Designing a minibinder for pheromone-binding protein

The target is pheromone-binding protein from Antheraea polyphemus: SPEIMKNLSNNFGKAMDQCKDELSLPDSVVADLYNFWKDDYVMTDRLAGCAINCLATKLDVVDPDGNLHHGNAKDFAMKHGADETMAQQLVDIIHGCEKSAPPNDDKCMKTIDVAMCFKKEIHKLNWVPNMDLVIGEVLAEV

The starting binder is: QSMPERILKHFRYLIPFVNSDEILDEIEEIVDEYGKSDDPEVRLLAKEAKKLLRWKRRQRAAERQ

Here is the predicted structure of the unmutated complex.
């Protein structure tokens, strides 16, 4: 719902501010992350991968090794509007992406591989977030 | 908190996602009006939103290049 998506946007934005500070992210990397869901976006900057890992840590959806924390990720999805079936599907997709990604000791590069796999799977399901609806709801409140 | 404060706080986190100059113009009109508020907290939030709008317009212009 629009209210839930407003809360998700706020939590994402706060985590982004924190990670921008901690990692000294250039504006270009921050802009890339906000463009993540665009059809033709491909993540190539290692620092963007580092940023996603930082974001996931701030949102408490990964374990200390950077792998998905299944219970927390499911709870996060349900808190933000997914029903139990959808939340479990989202967790299963990310877990599958973690399994299929090449082994990589570089957490930032591993995160890029997992993120791009996740994005591809979400596009197949037509579950891409629609921020235009959220923005429209806020404008209608004025 | 007042409605203008709430709206401006939502804009803080939504402006980076906007992909339409028309929507940015609509947001900016609201931000400019709230910048005239008698409430100093609303004026501060409006000033911050204005900075973010300038940032977003620069990013969108760079993307078109």
């Amino acid at each position: 719902s629009p209210e839930i998506m407003k809360n998700l946007s706020n939590n994402f934005g706060k985590a982004m501010d924190q990670c921008k500070d901690e990692l000294s992210l250039p504006d270009s990397v921050v802009a890339d992350l906000y463009n993540f869901w665009k059809d033709d976006y491909v993540m190539t900057d290692r620092l963007a991968g580092c940023a996603i890992n930082c974001l996931a840590t701030k949102l408490d959806v990964v374990d200390p090794d950077g792998n998905l924390h299944h219970g927390n990720a499911k709870d996060f999805a349900m808190k933000h509007g997914a029903d139990e079936t959808m939340a479990q599907q989202l967790v299963d997709i990310i877990h599958g992406c973690e399994k299929s990604a090449p082994p990589n000791d570089d957490k930032c590069m591993k995160t890029i591989d997992v993120a791009m796999c996740f994005k591809k799977e979400i596009h197949k399901l037509n579950w891409v977030p629609n921020m235009d609806l959220v923005i429209g709801e806020v404008l209608a409140e004025v | 908190q007042s409605m203008p404060e709430r709206i401006l706080k939502h804009f803080r986190y939504l402006i980076p996602f906007v992909n339409s100059d028309e929507i940015l113009d609509e947001i900016e009109e609201i931000v400019d009006e709230y910048g005239k508020s008698d409430d100093p907290e609303v004026r501060l939030l409006a000033k911050e939103a204005k900075k973010l709008l300038r940032w977003k317009r620069r990013q969108r212009a760079a993307e078109r290049q």

All structures and binding outcomes here are computed predictions, and none has been measured.

1. What happens when the starting binder takes the substitutions F11->L/R12->K/I30->V? Prediction: binding is expected to weaken greatly. In the binder's first helix, F11 rests on target V138 and L139, and R12 pairs with target D17; in its second helix, I30 meets target V142. The candidate cannot be placed reliably on the target, so there are no new contacts to compare. The starting binder remains the baseline.

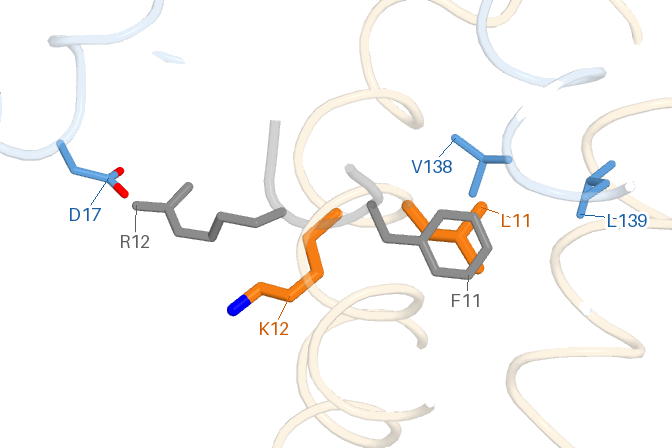
F11->L/R12->K is shown near target D17, V138 and L139, with old side chains gray, new ones orange and target residues blue. These views use one predicted model apiece and draw its polar contacts as dashes; the discussion ignores those that don't recur across predictions.

2. How does H10->E/I30->V fare? Prediction: this pair is expected to help. Binder H10, in the first helix, lies against target K6 and V138. Glutamate gives up the valine contact but forms a salt bridge with the lysine, which may outweigh its closeness to negatively charged target E141. Binder V30 still reaches target V142. Both substitutions enter the baseline.

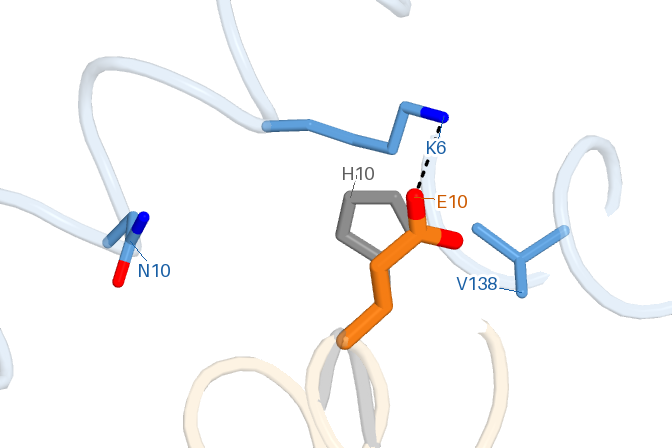
H10->E is shown with target K6, N10 and V138.

3. What does F11->L/R12->K/I27->V do on this background? Prediction: it is expected to hurt. Binder L11 keeps target V138 but loses target L139, and binder K12 has no lasting partner in place of arginine's salt bridge to target D17. In the second helix, V27 touches target L139 as isoleucine does. The lost charge pair is a plausible cost, though it is not tested alone.

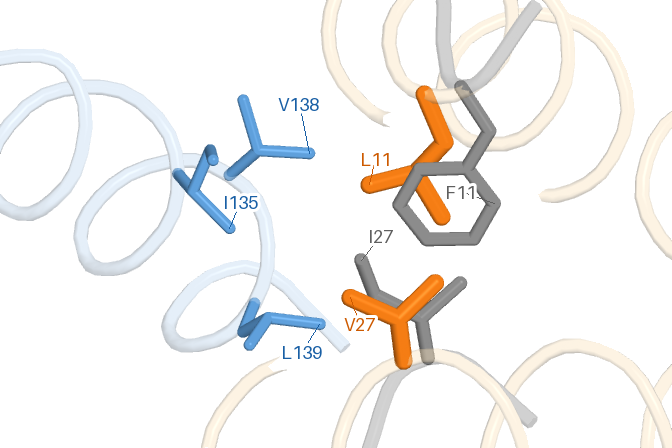
F11->L/I27->V appears beside target I135, V138 and L139.

4. Which way does F11->L/F17->W/N19->Q move the design? Prediction: the candidate is modelled to strengthen binding. At the end of the first helix, W17 meets the same target residues as phenylalanine, F12, Y34 and M131, and its larger ring may fill this hydrophobic patch better. In the following loop, N19 only grazes the target, whereas Q19 lies against target K38 and makes a backbone hydrogen bond with target D132. Binder L11 again loses target L139. All three are carried forward, with the credit unresolved among them.

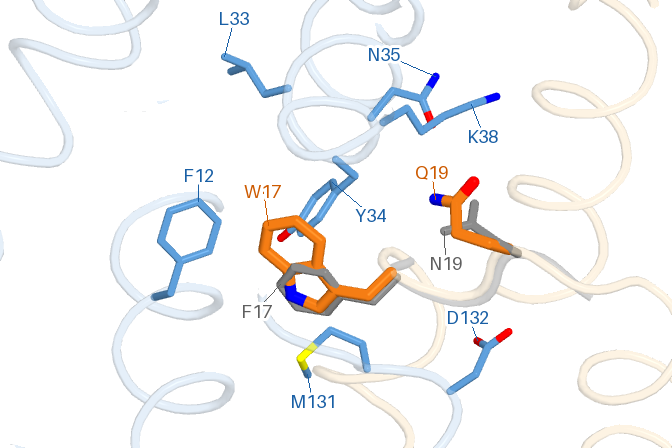
F17->W/N19->Q is drawn with target F12, Y34, K38, M131 and D132.

5. What follows from E10->K/P16->W/W17->R? Prediction: a large weakening of binding is expected, and no dependable complex emerges. The substitutions put a positive charge where the binder pairs with target K6, add bulk where proline meets target Y34, and replace the ring on the hydrophobic patch with a charged group. Any of these could be responsible.

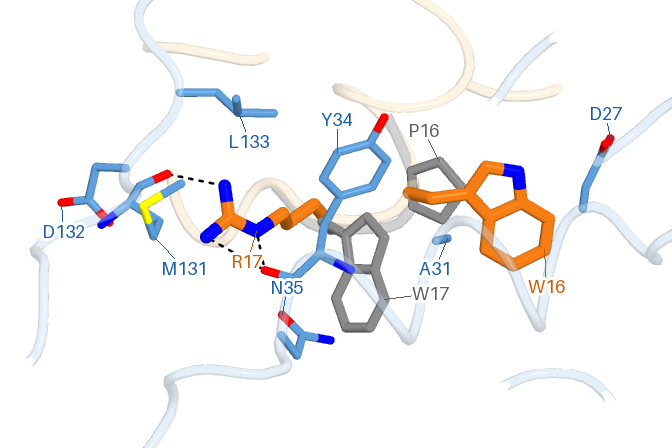
P16->W/W17->R is shown near target Y34, N35 and M131, with the old binder overlaid on the new pose.

6. Does R6->D/S20->Y help or hurt? Prediction: it is expected to hurt. Binder R6, in the first helix, forms a salt bridge with target E141 despite sitting near positive target K6, while aspartate holds neither. In the loop, Y20 leans on target D132, which serine only brushes, but binder Q19 loses its backbone hydrogen bond there. The added contacts apparently do not repay these losses.

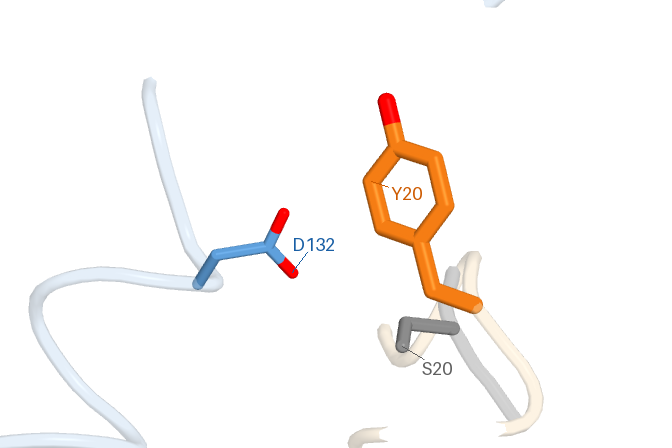
S20->Y is shown beside target D132.

7. What about W17->E/W55->H? Prediction: the pair is expected to hurt badly. In the baseline, W17 covers the hydrophobic patch, and W55, in the third helix, rests on target D27, V30 and A31. The candidate's placement is too uncertain to read, but trading two large aromatic surfaces for smaller, polar groups probably removes useful packing.

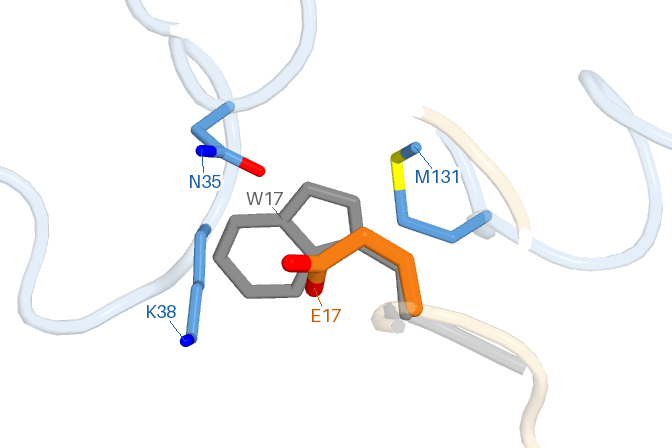
W17->E appears near target N35, K38 and M131, with the old binder overlaid on the new pose.

8. How does the interface take E10->Y/S20->H/E63->Y? Prediction: binding is expected to weaken. Binder Y10, H20 and third-helix Y63 form hydrogen bonds with target E3, D132 and D40, respectively. However, the two glutamates take with them their salt bridges to target K6 and K38. These charge pairs may be worth more than the new bonds, or the bulkier rings may fit less well.

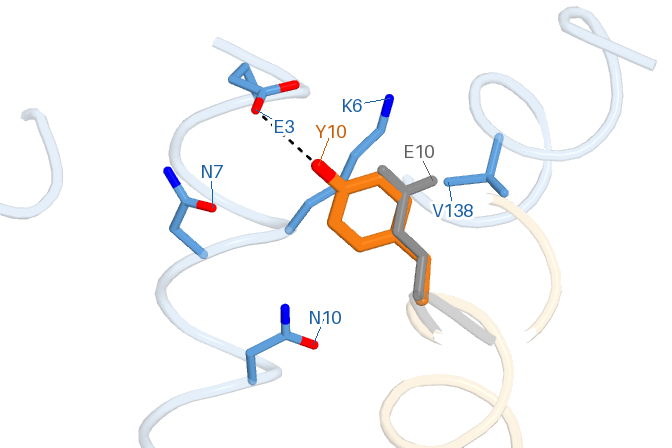
E10->Y is drawn with target E3, K6 and V138.

9. What is the effect of E10->S/E26->R? Prediction: the pair is computed to strengthen binding slightly. Binder S10 still touches target K6, giving up the salt bridge but also the like-charge approach to target E141. In the second helix, R26 lies along target L139, which glutamate hardly reaches, perhaps using its longer hydrocarbon stem. Binder S20 also gains a hydrogen bond to target D132. The salt bridge at position 10 thus looks dispensable, and this candidate becomes the baseline.

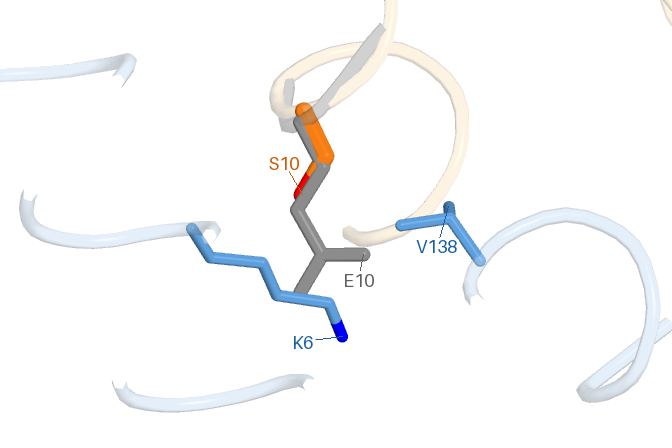
E10->S is shown with target K6 and V138.

10. Where does M3->K/V18->A lead? Prediction: it is expected to hurt greatly. Near the start of the first helix, K3 bonds to the backbone of target E141, a residue methionine only skims. In the loop, A18, like valine, has little contact with target D132 and I135. The whole binder shifts, and its R12 loses target D17; the local contacts do not explain why.

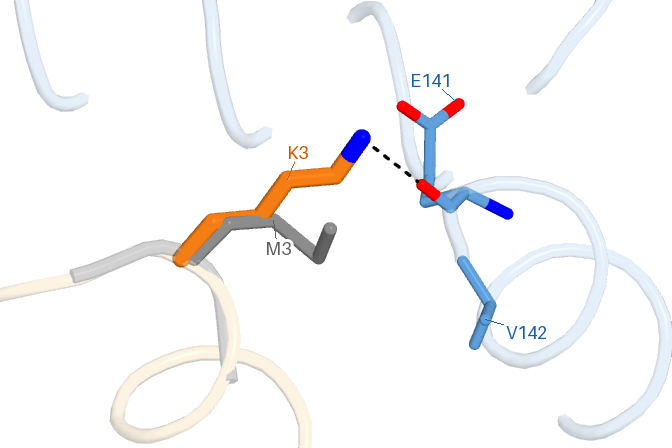
M3->K appears near target E141 and V142, with the old binder overlaid on the new pose.

11. What comes of S20->T/R64->K? Prediction: binding is expected to stay about the same. Threonine keeps a hydroxyl and repeats serine's hydrogen bonds to target D132. Binder position 64, in the third helix, has no lasting target contact with either side chain. Neither substitution is kept.

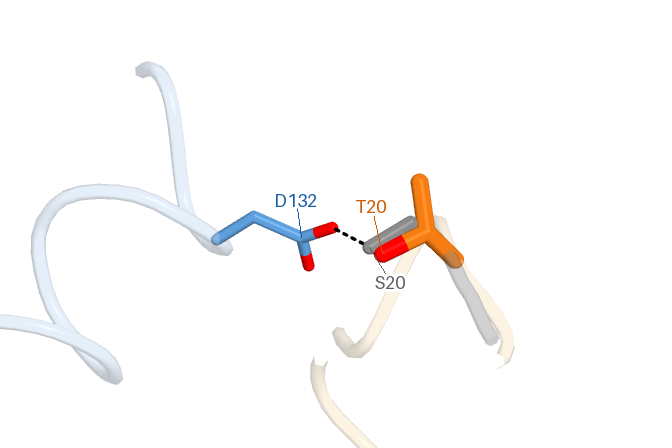
S20->T is drawn next to target D132.

12. And S20->T/I27->V? Prediction: little change in binding is expected. Binder T20 preserves the bonds to target D132, while the shorter V27 loses target I135 but holds target L139. Binder L11 gains target V138, which may compensate. The baseline stands.

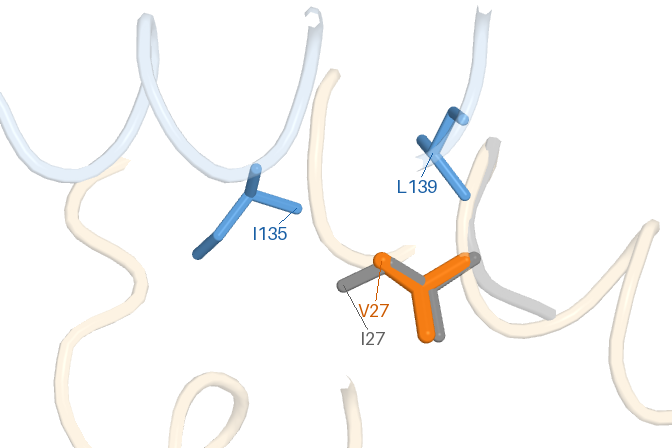
I27->V is shown with target I135 and L139.

13. How does W17->F/V30->I compare with the baseline? Prediction: it is modelled to weaken binding sharply. Binder F17 still meets target F12, Y34 and M131, and binder I30 still meets target L139 and V142. These unchanged partners do not explain the drop, although the smaller ring may cover its patch less fully.

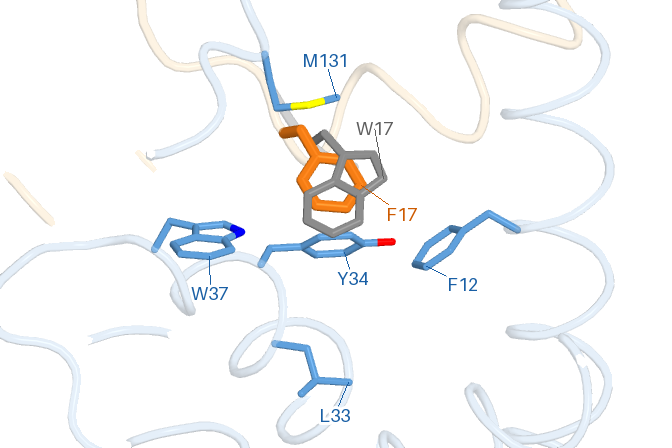
W17->F is drawn among target F12, Y34, W37 and M131.

14. What if the pair is W17->F/R26->P? Prediction: it is expected to hurt severely. This time binder F17 loses target F12, and P26 scarcely reaches target L139, on which arginine rests. Proline may also disturb the second helix, since it lacks a backbone hydrogen-bond donor.

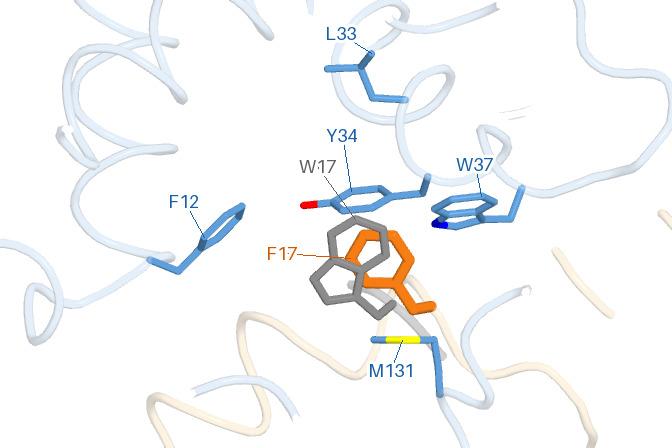
W17->F appears with target F12, L33, Y34 and M131.

15. What does M3->K/W17->F bring? Prediction: much weaker binding is expected. Binder K3 adds contacts with target E141 and V142, and F17 keeps tryptophan's partners, but binder R12 loses target D17. Phenylalanine now accompanies a large predicted loss beside three different substitutions, which suggests that tryptophan matters, although it is never changed alone.

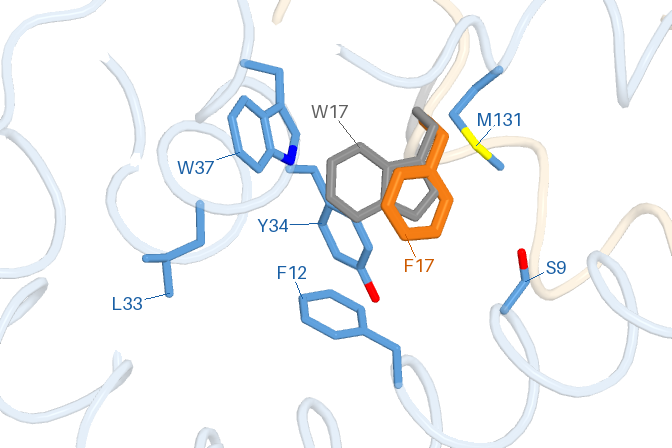
W17->F is shown near target S9, F12, Y34 and M131.

16. How does S10->L/P16->Y turn out? Prediction: the candidate is expected to weaken binding greatly. Two compact first-helix residues, touching target K6 and Y34 respectively, become bulkier, and no trustworthy arrangement results. Crowding at binder position 16 would also fit candidate 5, but neither case isolates it.

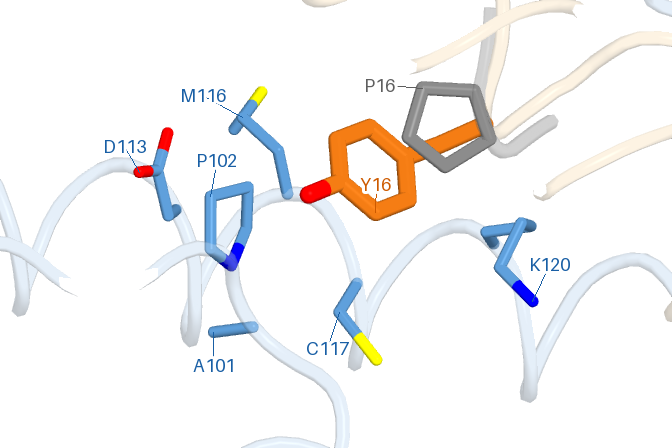
P16->Y appears near target A101, P102, M116 and K120, with the old binder overlaid on the new pose.

17. What happens with Y13->F/Q59->K? Prediction: it is expected to hurt a great deal. In the first helix, Y13 lies on target S9, N10 and G13; without its hydroxyl, the ring trades target N10 for target F12, which binder W17 loses. In the third helix, K59 gives up glutamine's contact with target A31. Either the rearranged rings or that lost contact could contribute.

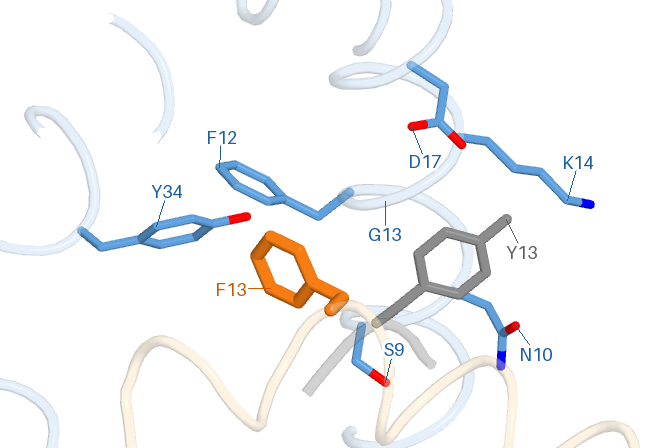
Y13->F is drawn with target S9, N10, F12 and G13.

The best design overall is candidate 9, which carries H10->S/F11->L/F17->W/N19->Q/E26->R/I30->V. It has a confidently modelled interface and is predicted to bind far better than the starting binder.

Its sequence is: QSMPERILKSLRYLIPWVQSDEILDRIEEVVDEYGKSDDPEVRLLAKEAKKLLRWKRRQRAAERQ

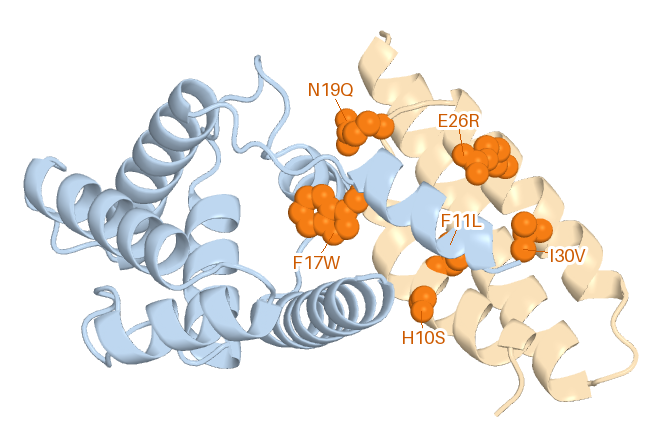
The final complex shows the target in pale blue and the binder in pale orange, with side chains that differ from the start as orange spheres.

What, then, does this target want? The predictions favor a large aromatic, tryptophan, at binder position 17 against target F12, Y34 and M131, with compact P16 and the tyrosine at 13 nearby. They also favor hydrocarbon packing from binder I7, L11, L14, I23, R26, I27 and V30 along target I135, L139 and V142.

Around this core, the predictions favor keeping the salt bridge from binder R12 to target D17, and having binder Q19 and a small hydroxyl residue at 20 beside target D132. Serine or glutamate suits position 10 near target K6, while binder W55, Q59 and E63 hold the third helix against target A31, N35 and K38. They disfavor a smaller or charged residue at 17, bulk at 16, proline at 26, aspartate at 6 and lysine at 3, though each of these lessons is inferred from substitutions made in combination.